Target, a helix-turn-helix transcriptional regulator from Acetobacteraceae (possibly one domain of it): MSLATRLRTLREHATLGQAEVAAALDVSIPTVSEWESGKKKPSRHRIPALARLFGVSTDYLLSGQELRLPDRDENGEEESLVALYRAADREVKIAVMTLLRAASDKN

Starting binder, a nanobody: QVQLVESGGGLVQPGGSLRLSCAASGFISDFMVIGWYRQAPGKQRELVARFIGGDTIVYADSVKGRFTISGDNAKNTVYLQMNSLKPEDTAVYYCNAKKTPRYSPPIIDDYWGQGTQVTVSS

The two are predicted to dock like this:
């Protein structure tokens, strides 16, 4: 799915007219039409404004992929991890970092 | 789940004024669209006024110059000031908001209030 198709899909799902998107982005209606047909691409400085308008990431607009993961600290696990690390002996800190580096390098 | 609650409807004489309120259970700045629709008996629901992208406003031609939409981010409330009311403005007025769920583009969540009755009659 192209950037042009994603913009059109988002607009249509939001039940917005091209004139309304044009007003929100301070561009002409033909400009929005050309973006949605693929005749022109939005300039890079306009991508953040389009993302804000539609409540999506710039990554989604540009690539079609939502790379943002849910917040993983729902039960305070990340906060607890930091507290345990800070309290750990130097040798334990080194072991933890060695393990995390090894796991990260395998990818 | 977002809840929208309308208030401020009532009976008013032609030429009168009313102010509608739509209180949201979430932040109104998070909605790509928030505003007002109305439905008269036997008619399809129609746009009255809405915010797009937080600061762009669209009015239906039939209400331009008479109705004003505004928002209060601190109270999470959107208002519709209705002046110079006509019998043709008689309808149930609905608050509507749309947003993208945090992790589900291009899906758009669509929220409606229960409506508030406005009756313009002498």
């Amino acid at each position: 799915m192209s950037l042009a198709t994603r913009l059109r899909t988002l607009r249509e799902h939001a039940t917005l007219g091209q004139a309304e998107v044009a007003a929100a982005l301070d561009v002409s209606i033909p400009t929005v039409s050309e973006w949605e047909s693929g005749k022109k691409k939005p300039s890079r400085h306009r991508i953040p404004a389009l993302a804000r308008l539609f409540g999506v990431s710039t990554d989604y607009l540009l690539s079609g992929q939502e790379l943002r993961l849910p917040d993983r600290d729902e039960n305070g696990e990340e906060e607890s991890l930091v507290a345990l690390y800070r309290a750990a002996d130097r040798e334990v800190k080194i072991a933890v970092m060695t393990l995390l580096r090894a796991a990260s390098d395998k990818n | 789940q977002v809840q929208l609650v309308e208030s401020g409807g009532g009976l008013v004489q032609p030429g009168g004024s009313l102010r509608l309120s739509c209180a949201a259970s979430g932040f109104i700045s998070d909605f790509m669209v928030i505003g007002w629709y109305r439905q008269a008996p036997g008619k399809q629901r129609e746009l009255v006024a809405r915010f797009i992208g937080g600061d762009t406003i669209v009015y239906a031609d039939s209400v331009k110059g008479r109705f004003t939409i505004s928002g209060d981010n601190a109270k999470n409330t959107v208002y519709l000031q209705m002046n110079s009311l006509k019998p043709e403005d008689t309808a149930v007025y609905y608050c509507n908001a749309k947003k993208t769920p945090r992790y589900s583009p291009p899906i758009i969540d669509d929220y409606w209030g229960q409506g508030t009755q406005v009756t313009v009659s002498s």

The site ran from the target's H13–A24 stretch across F54–V56 to Y60 and the loop beyond it. The nanobody's CDR2 lay over the region around target E20, CDR1 met target F54, and CDR3 reached from target H13 to L69. Residues were numbered sequentially along each chain, without an antibody numbering scheme. All structures were modelled, so every effect on binding is a prediction and none was measured. Each mutant was made from the best design so far, the baseline, and compared with it.

The first mutant carried Y103D in CDR3, where the tyrosine had rested against target R68 and L69 and hydrogen-bonded to the L69 backbone. Predicted binding was about the same, and the baseline was retained. The aspartate made no lasting contact, which suggested that the tyrosine's hold on this loop contributed little.

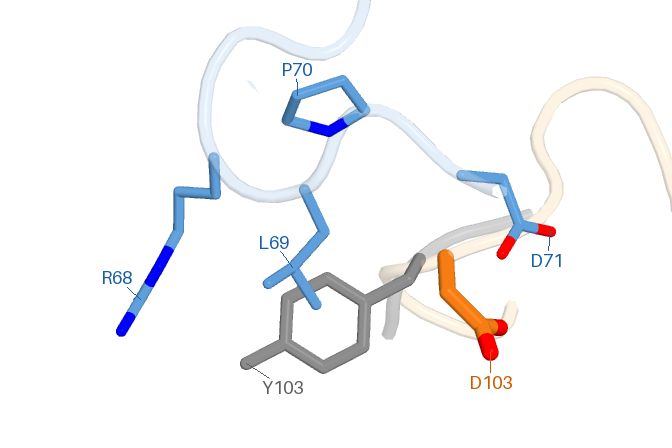
Y103D near target R68, L69 and P70, with the old side chain in gray, the new one in orange and target residues in blue. These views use one predicted model apiece and draw its polar contacts as dashes; only those that persist from model to model count as bonds in the text.

R50F, Y103F and I108F were tested together. In CDR2, R50 had formed a salt bridge with target E20 and a hydrogen bond to the T15 backbone; Y103 had met the target loop, and CDR3's I108 had lain against target H13 and A14. The mutant was about as likely to bind, by the model, and was not kept. It docked differently, with F108 against target T9 and H13 and the other new rings only grazing the surface. The altered pose may have offset the missing salt bridge.

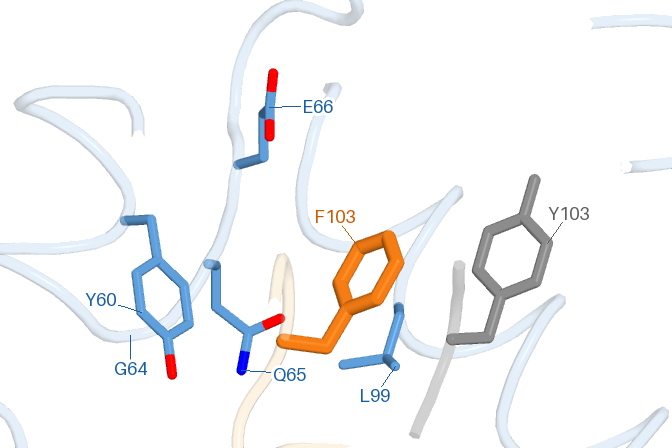
Y103F near target Y60, G64 and Q65, with the designs superposed.

T100Q, Y103R and P106N all fell in CDR3. Besides replacing the tyrosine, they removed T100, which hydrogen-bonded to the target F54 backbone beside G55 and V56, and P106, which sat against target T9, L10 and H13. The combination was expected to hurt and was dropped. No reliable pose emerged. Losing the compact threonine or the rigid proline could have unsettled the loop, but their effects were not separated.

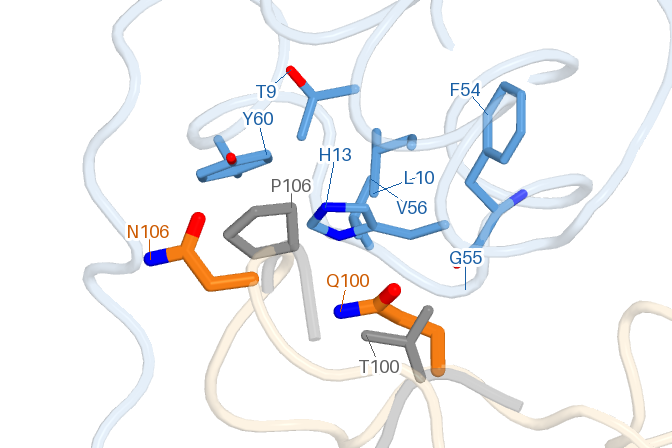
P106N and T100Q near target L10, H13, F54 and G55, with the designs superposed.

P105V replaced a CDR3 proline lying on target V56, Y60 and E66. No appreciable change was predicted, so the proline stayed. Valine still met V56 and Y60, although E66 was released and binder V58 lost touch with target E20. Another small nonpolar residue apparently served about as well.

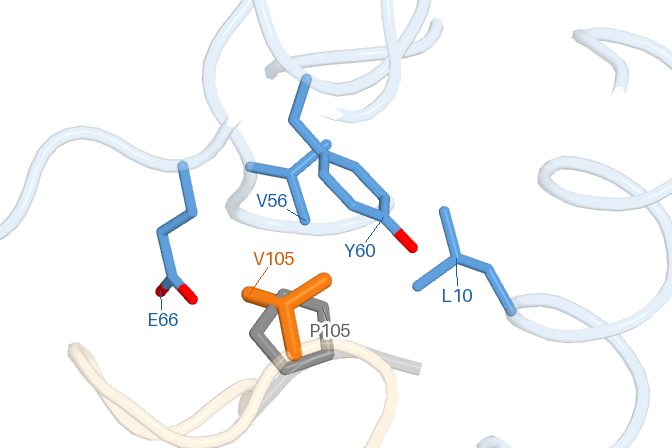
P105V near target V56, Y60 and E66.

In CDR1, M32K changed a methionine that leaned on target F54. This mutant was less likely to bind, by the model, and was discarded. It could not be placed with confidence; a charged amine was plausibly a poor partner for this hydrophobic patch.

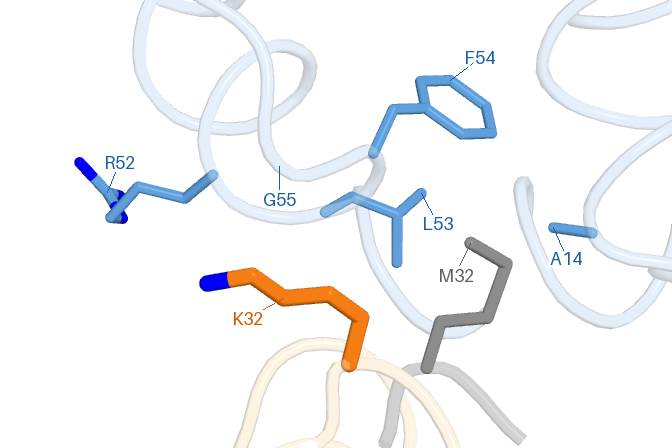
M32K near target A14, L53 and F54.

T100G removed the side chain from the residue bonded to the target F54 backbone. The result was a predicted loss, and the threonine was retained. With no dependable pose, the cause was uncertain, but glycine probably gave up packing near target G55 and V56 while loosening CDR3.

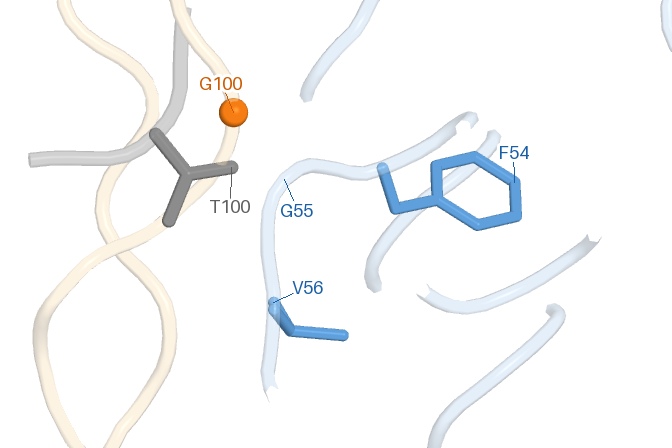
T100G near target F54, G55 and V56, with the designs superposed.

R50Y and P105I replaced the arginine paired with target E20 and the proline on target V56 and Y60. Together they were expected to hurt, and neither was kept. The docking was uncertain. Tyrosine could not reproduce the salt bridge, but the earlier F50 mutant had tolerated its absence, so the larger residue at 105 may also have mattered.

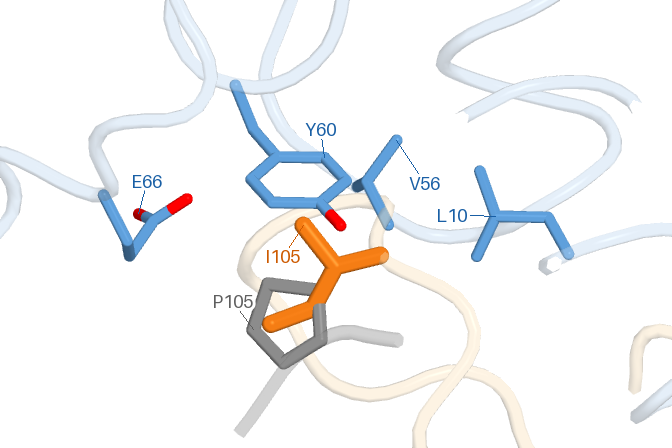
P105I near target V56, Y60 and E66, with the designs superposed.

R50G tested the arginine alone, removing the side chain that reached target T15 and E20. By the model, binding became less likely, and the baseline stood. No convincing complex was obtained. The arginine therefore appeared useful, probably because its long, charged side chain both filled space and supplied polar bonds.

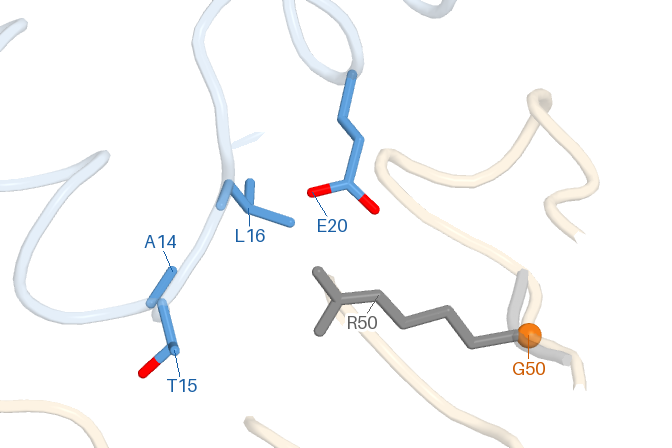
R50G near target T15, L16 and E20, with the designs superposed.

Another mutant combined R50F, Y103N and P106G, altering the residues that met target E20, L69 and H13, respectively. It gave a predicted loss and was set aside. Its pose was unresolved. Since F50 and other residues at 103 had been tolerated elsewhere, the flexible glycine at 106 was a reasonable suspect, though an unproven one.

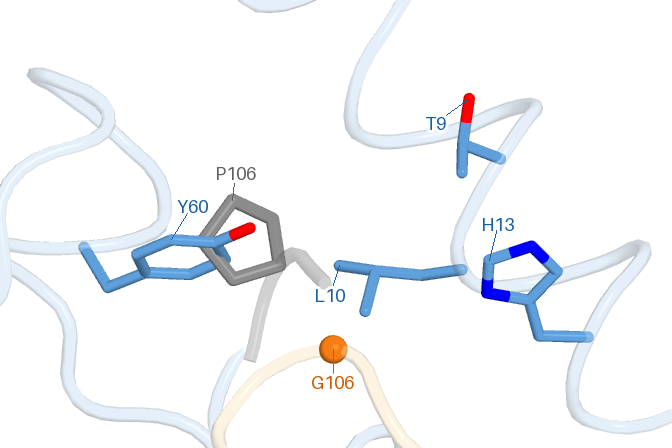
P106G near target T9, L10 and H13.

V58S changed a CDR2 valine that rested against target E20. The edit was expected to help, and the mutant became the baseline. Serine stayed against E20 and added a hydrogen bond to it. A small hydroxyl-bearing side chain probably suited the carboxylate better than a branched hydrocarbon did.

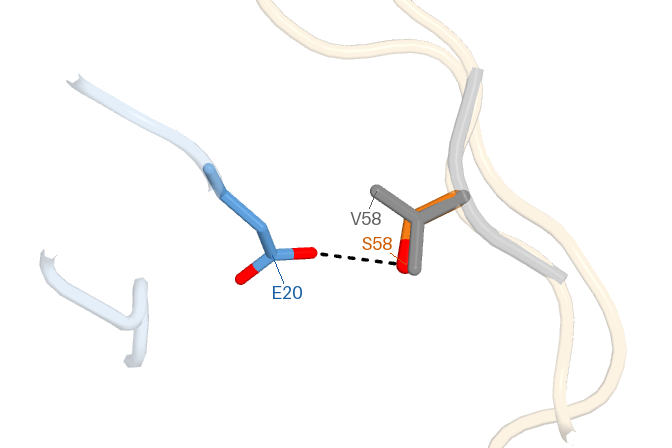
V58S beside target E20, with the designs superposed.

M32I revisited the CDR1 methionine, which now touched target A14 as well as F54. This mutant was more likely to bind, by the model, and was carried forward. Isoleucine kept the same partners while the pose shifted. The contacts alone did not explain the improvement, although a less flexible hydrophobic side chain may have fitted more snugly.

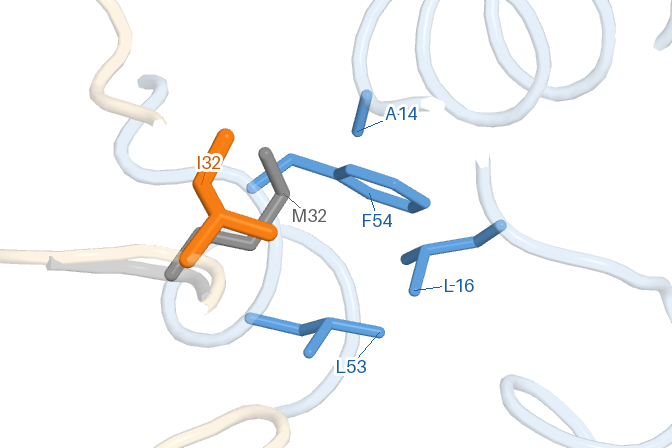
M32I near target A14, L16 and F54, with the designs superposed.

P101R and S104N altered CDR3 residues that had no persistent target contact. The pair brought a predicted gain and entered the baseline. N104 lay against target E66 and hydrogen-bonded to its backbone, whereas R101 only brushed target N75. The pose shifted: binder T100 met target G55, and binder R102 bonded to the G55 backbone and lay on V56. Meanwhile, binder Y103 left target R68, and P105 left V56 and Y60. The new backbone bonds may have outweighed those losses, but neither edit could be credited alone.

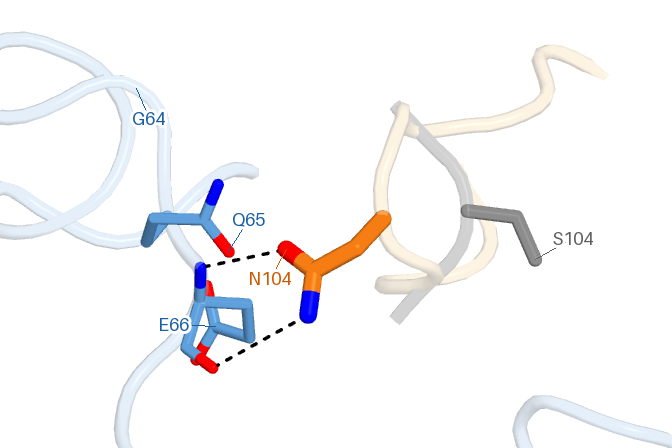
S104N near target Q65 and E66, with the designs superposed.

S58A removed the CDR2 hydroxyl, which in this baseline only skimmed target E20. The edit was predicted to be neutral, and serine was kept. Alanine made similarly faint contact. The hydrogen bond was apparently dispensable in this pose, and smaller size may have accounted for part of serine's earlier advantage over valine.

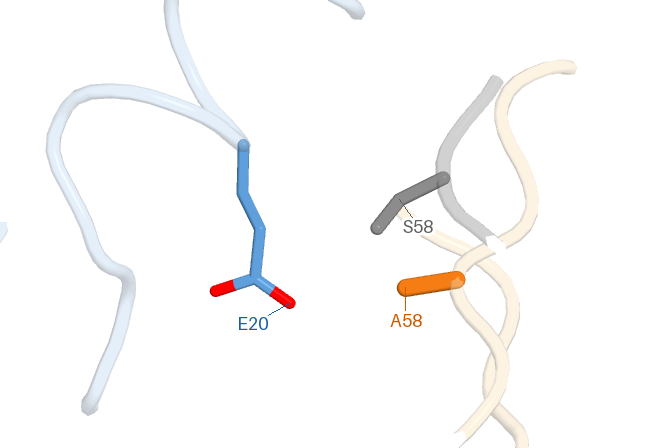
S58A beside target E20.

I32P and I108V changed the isoleucines that met target A14 and F54, and target H13 and A14, respectively. A large loss was predicted, and both edits were rejected. V108 kept its partners, but P32 traded A14 for G55 and the pose moved. CDR3 found new contacts at target V56 and Y60 while losing the bonds from R102 to target G55 and from N104 to target E66. Proline may have distorted CDR1 and displaced the neighboring loop, though it was not tested alone.

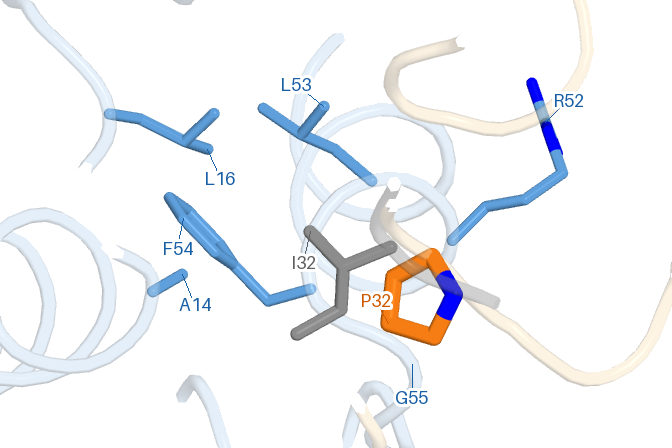
I32P near target A14, F54 and G55.

T100V and P106L replaced the threonine bonded to the target F54 backbone and the proline that now lay on target V56 and Y60. The mutant was far less likely to bind, by the model, and was abandoned. No trustworthy pose was found. Valine resembled threonine in shape but lacked its hydroxyl, while leucine added bulk and freed the backbone; either could have disrupted CDR3.

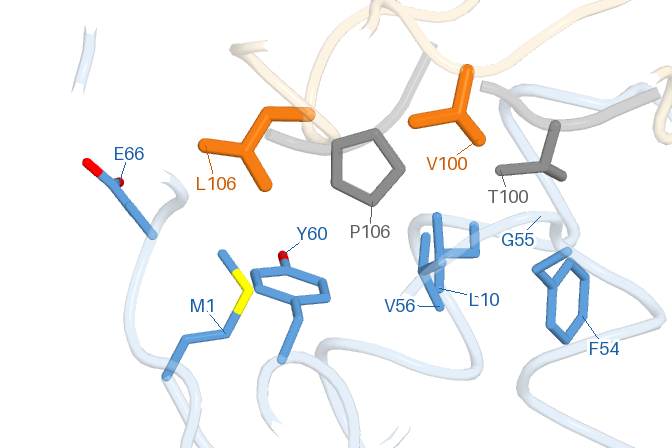
T100V and P106L near target F54, G55, V56 and Y60.

I52Y and G53E lay in CDR2, where the isoleucine covered target L16 and E20 and the glycine scarcely reached target L53. They were expected to hurt and were not adopted. Y52 gained a hydrogen bond to the target E20 backbone, E53 formed a salt bridge with target R52, and both met target A24. However, binder T56 lost target A23 and A24, and binder I32 lost target A14. The bulkier residues seemed to have made their contacts at their neighbors' expense.

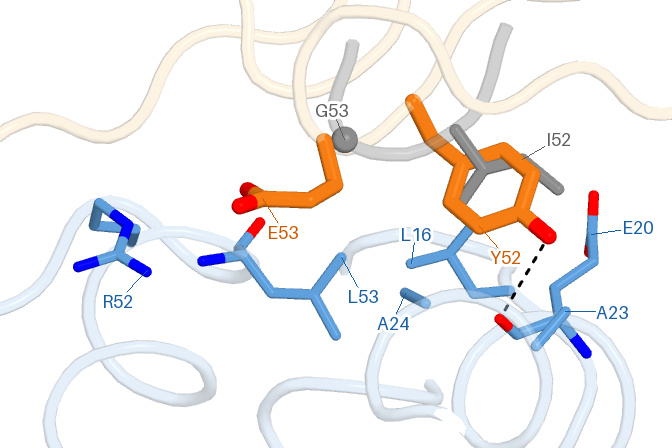
I52Y and G53E near target L16, E20, A24 and R52.

V33T, I52V and Y103R spanned all three CDRs. V33 had lightly touched target L16, I52 had covered target L16 and E20, and Y103 had by now moved to target N75, hydrogen-bonding to its backbone. The combination gave a predicted gain and became the baseline. T33 and V52 kept the same partners, and R103 only grazed target E66, L69 and R72. Elsewhere, binder S58 settled against target E20 again and binder R102 reached target S57. A smaller residue at 52 may have allowed closer seating, but no edit was isolated.

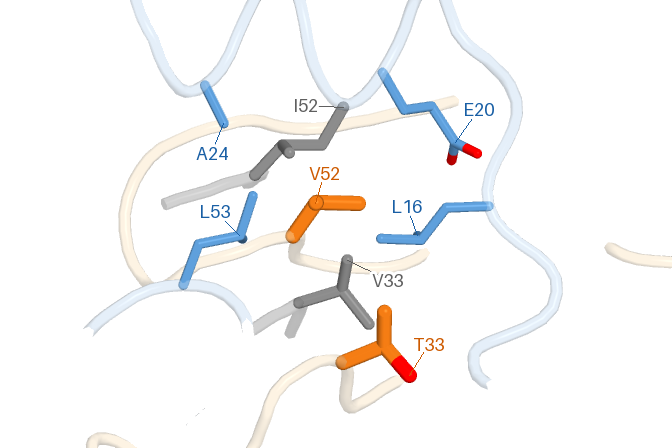
I52V and V33T near target L16 and E20.

D30S changed a CDR1 aspartate with no stable target contact. The predicted effect was negligible, and the baseline was unchanged. Serine also stayed clear of the target, consistent with a position outside the interface.

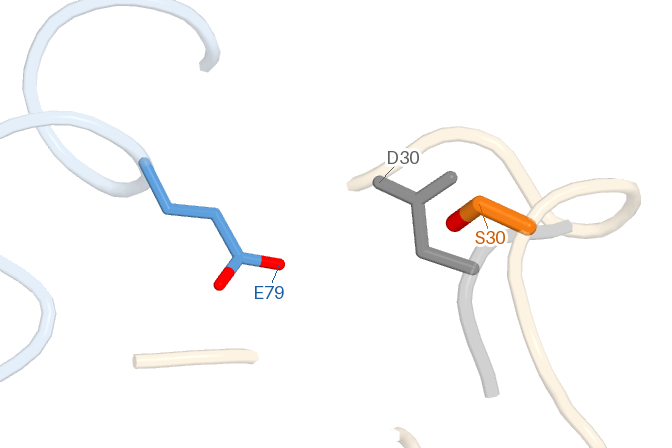
D30S shown with target E79.

I32K and R102S replaced the isoleucine on target A14 and F54 and the arginine that bonded to the target G55 backbone and stretched across V56, S57, E66 and P70. They were expected to hurt substantially and were discarded. K32 still met A14 and F54, but S102 made only faint contact with G55 and E66. Losing the arginine's broad footprint probably contributed, as may the lysine, which had been unfavorable alone in the starting design.

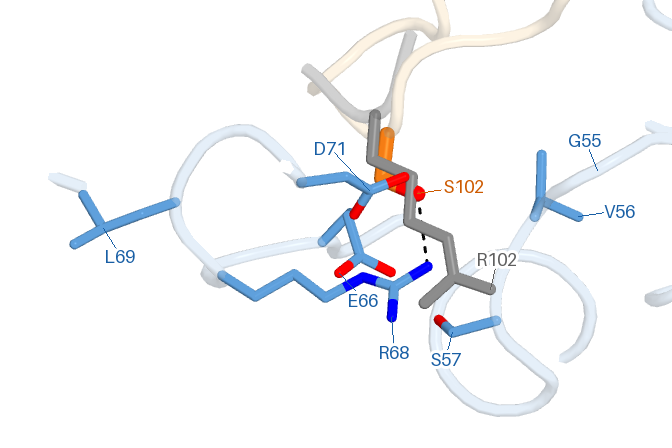
R102S near target G55, V56, S57 and E66.

The best design overall carried M32I, V33T, I52V, V58S, P101R, Y103R and S104N. By the model, it was far more likely to bind than the starting nanobody, and its interface was predicted with confidence.

Final binder: QVQLVESGGGLVQPGGSLRLSCAASGFISDFITIGWYRQAPGKQRELVARFVGGDTISYADSVKGRFTISGDNAKNTVYLQMNSLKPEDTAVYYCNAKKTRRRNPPIIDDYWGQGTQVTVSS

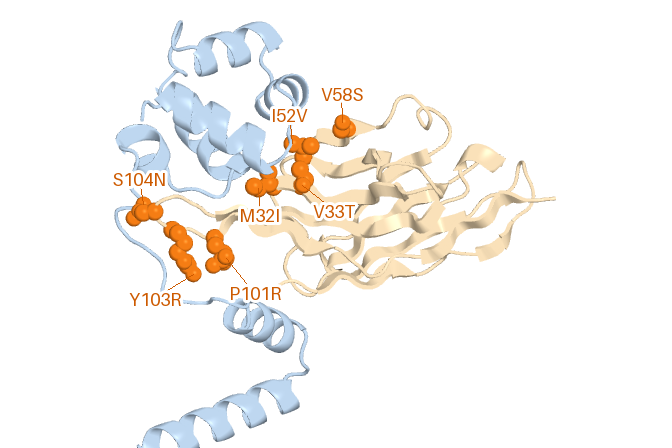
The final complex, with the target in pale blue, the binder in pale orange and side chains that differ from the start as orange spheres.

For this target, the predictions favored a branched hydrophobic residue at binder position 32 against target A14 and F54, with I108 on target H13 and A14. Around target E20, they favored R50 for the salt bridge, a compact nonpolar residue at 52 and a small one at 58, leaving binder T56 on target A23 and A24. In CDR3, the preferred design bonded to the target backbone through T100 at F54, R102 at G55 and N104 at E66, with P106 against target V56 and Y60. Binder positions 30 and 103 appeared permissive. The predictions argued against lysine at 32 and glycine at 50 or 100. On the weaker evidence of combined edits, they also disfavored proline at 32, added bulk at 52 and 53, shortening R102 and replacing P106.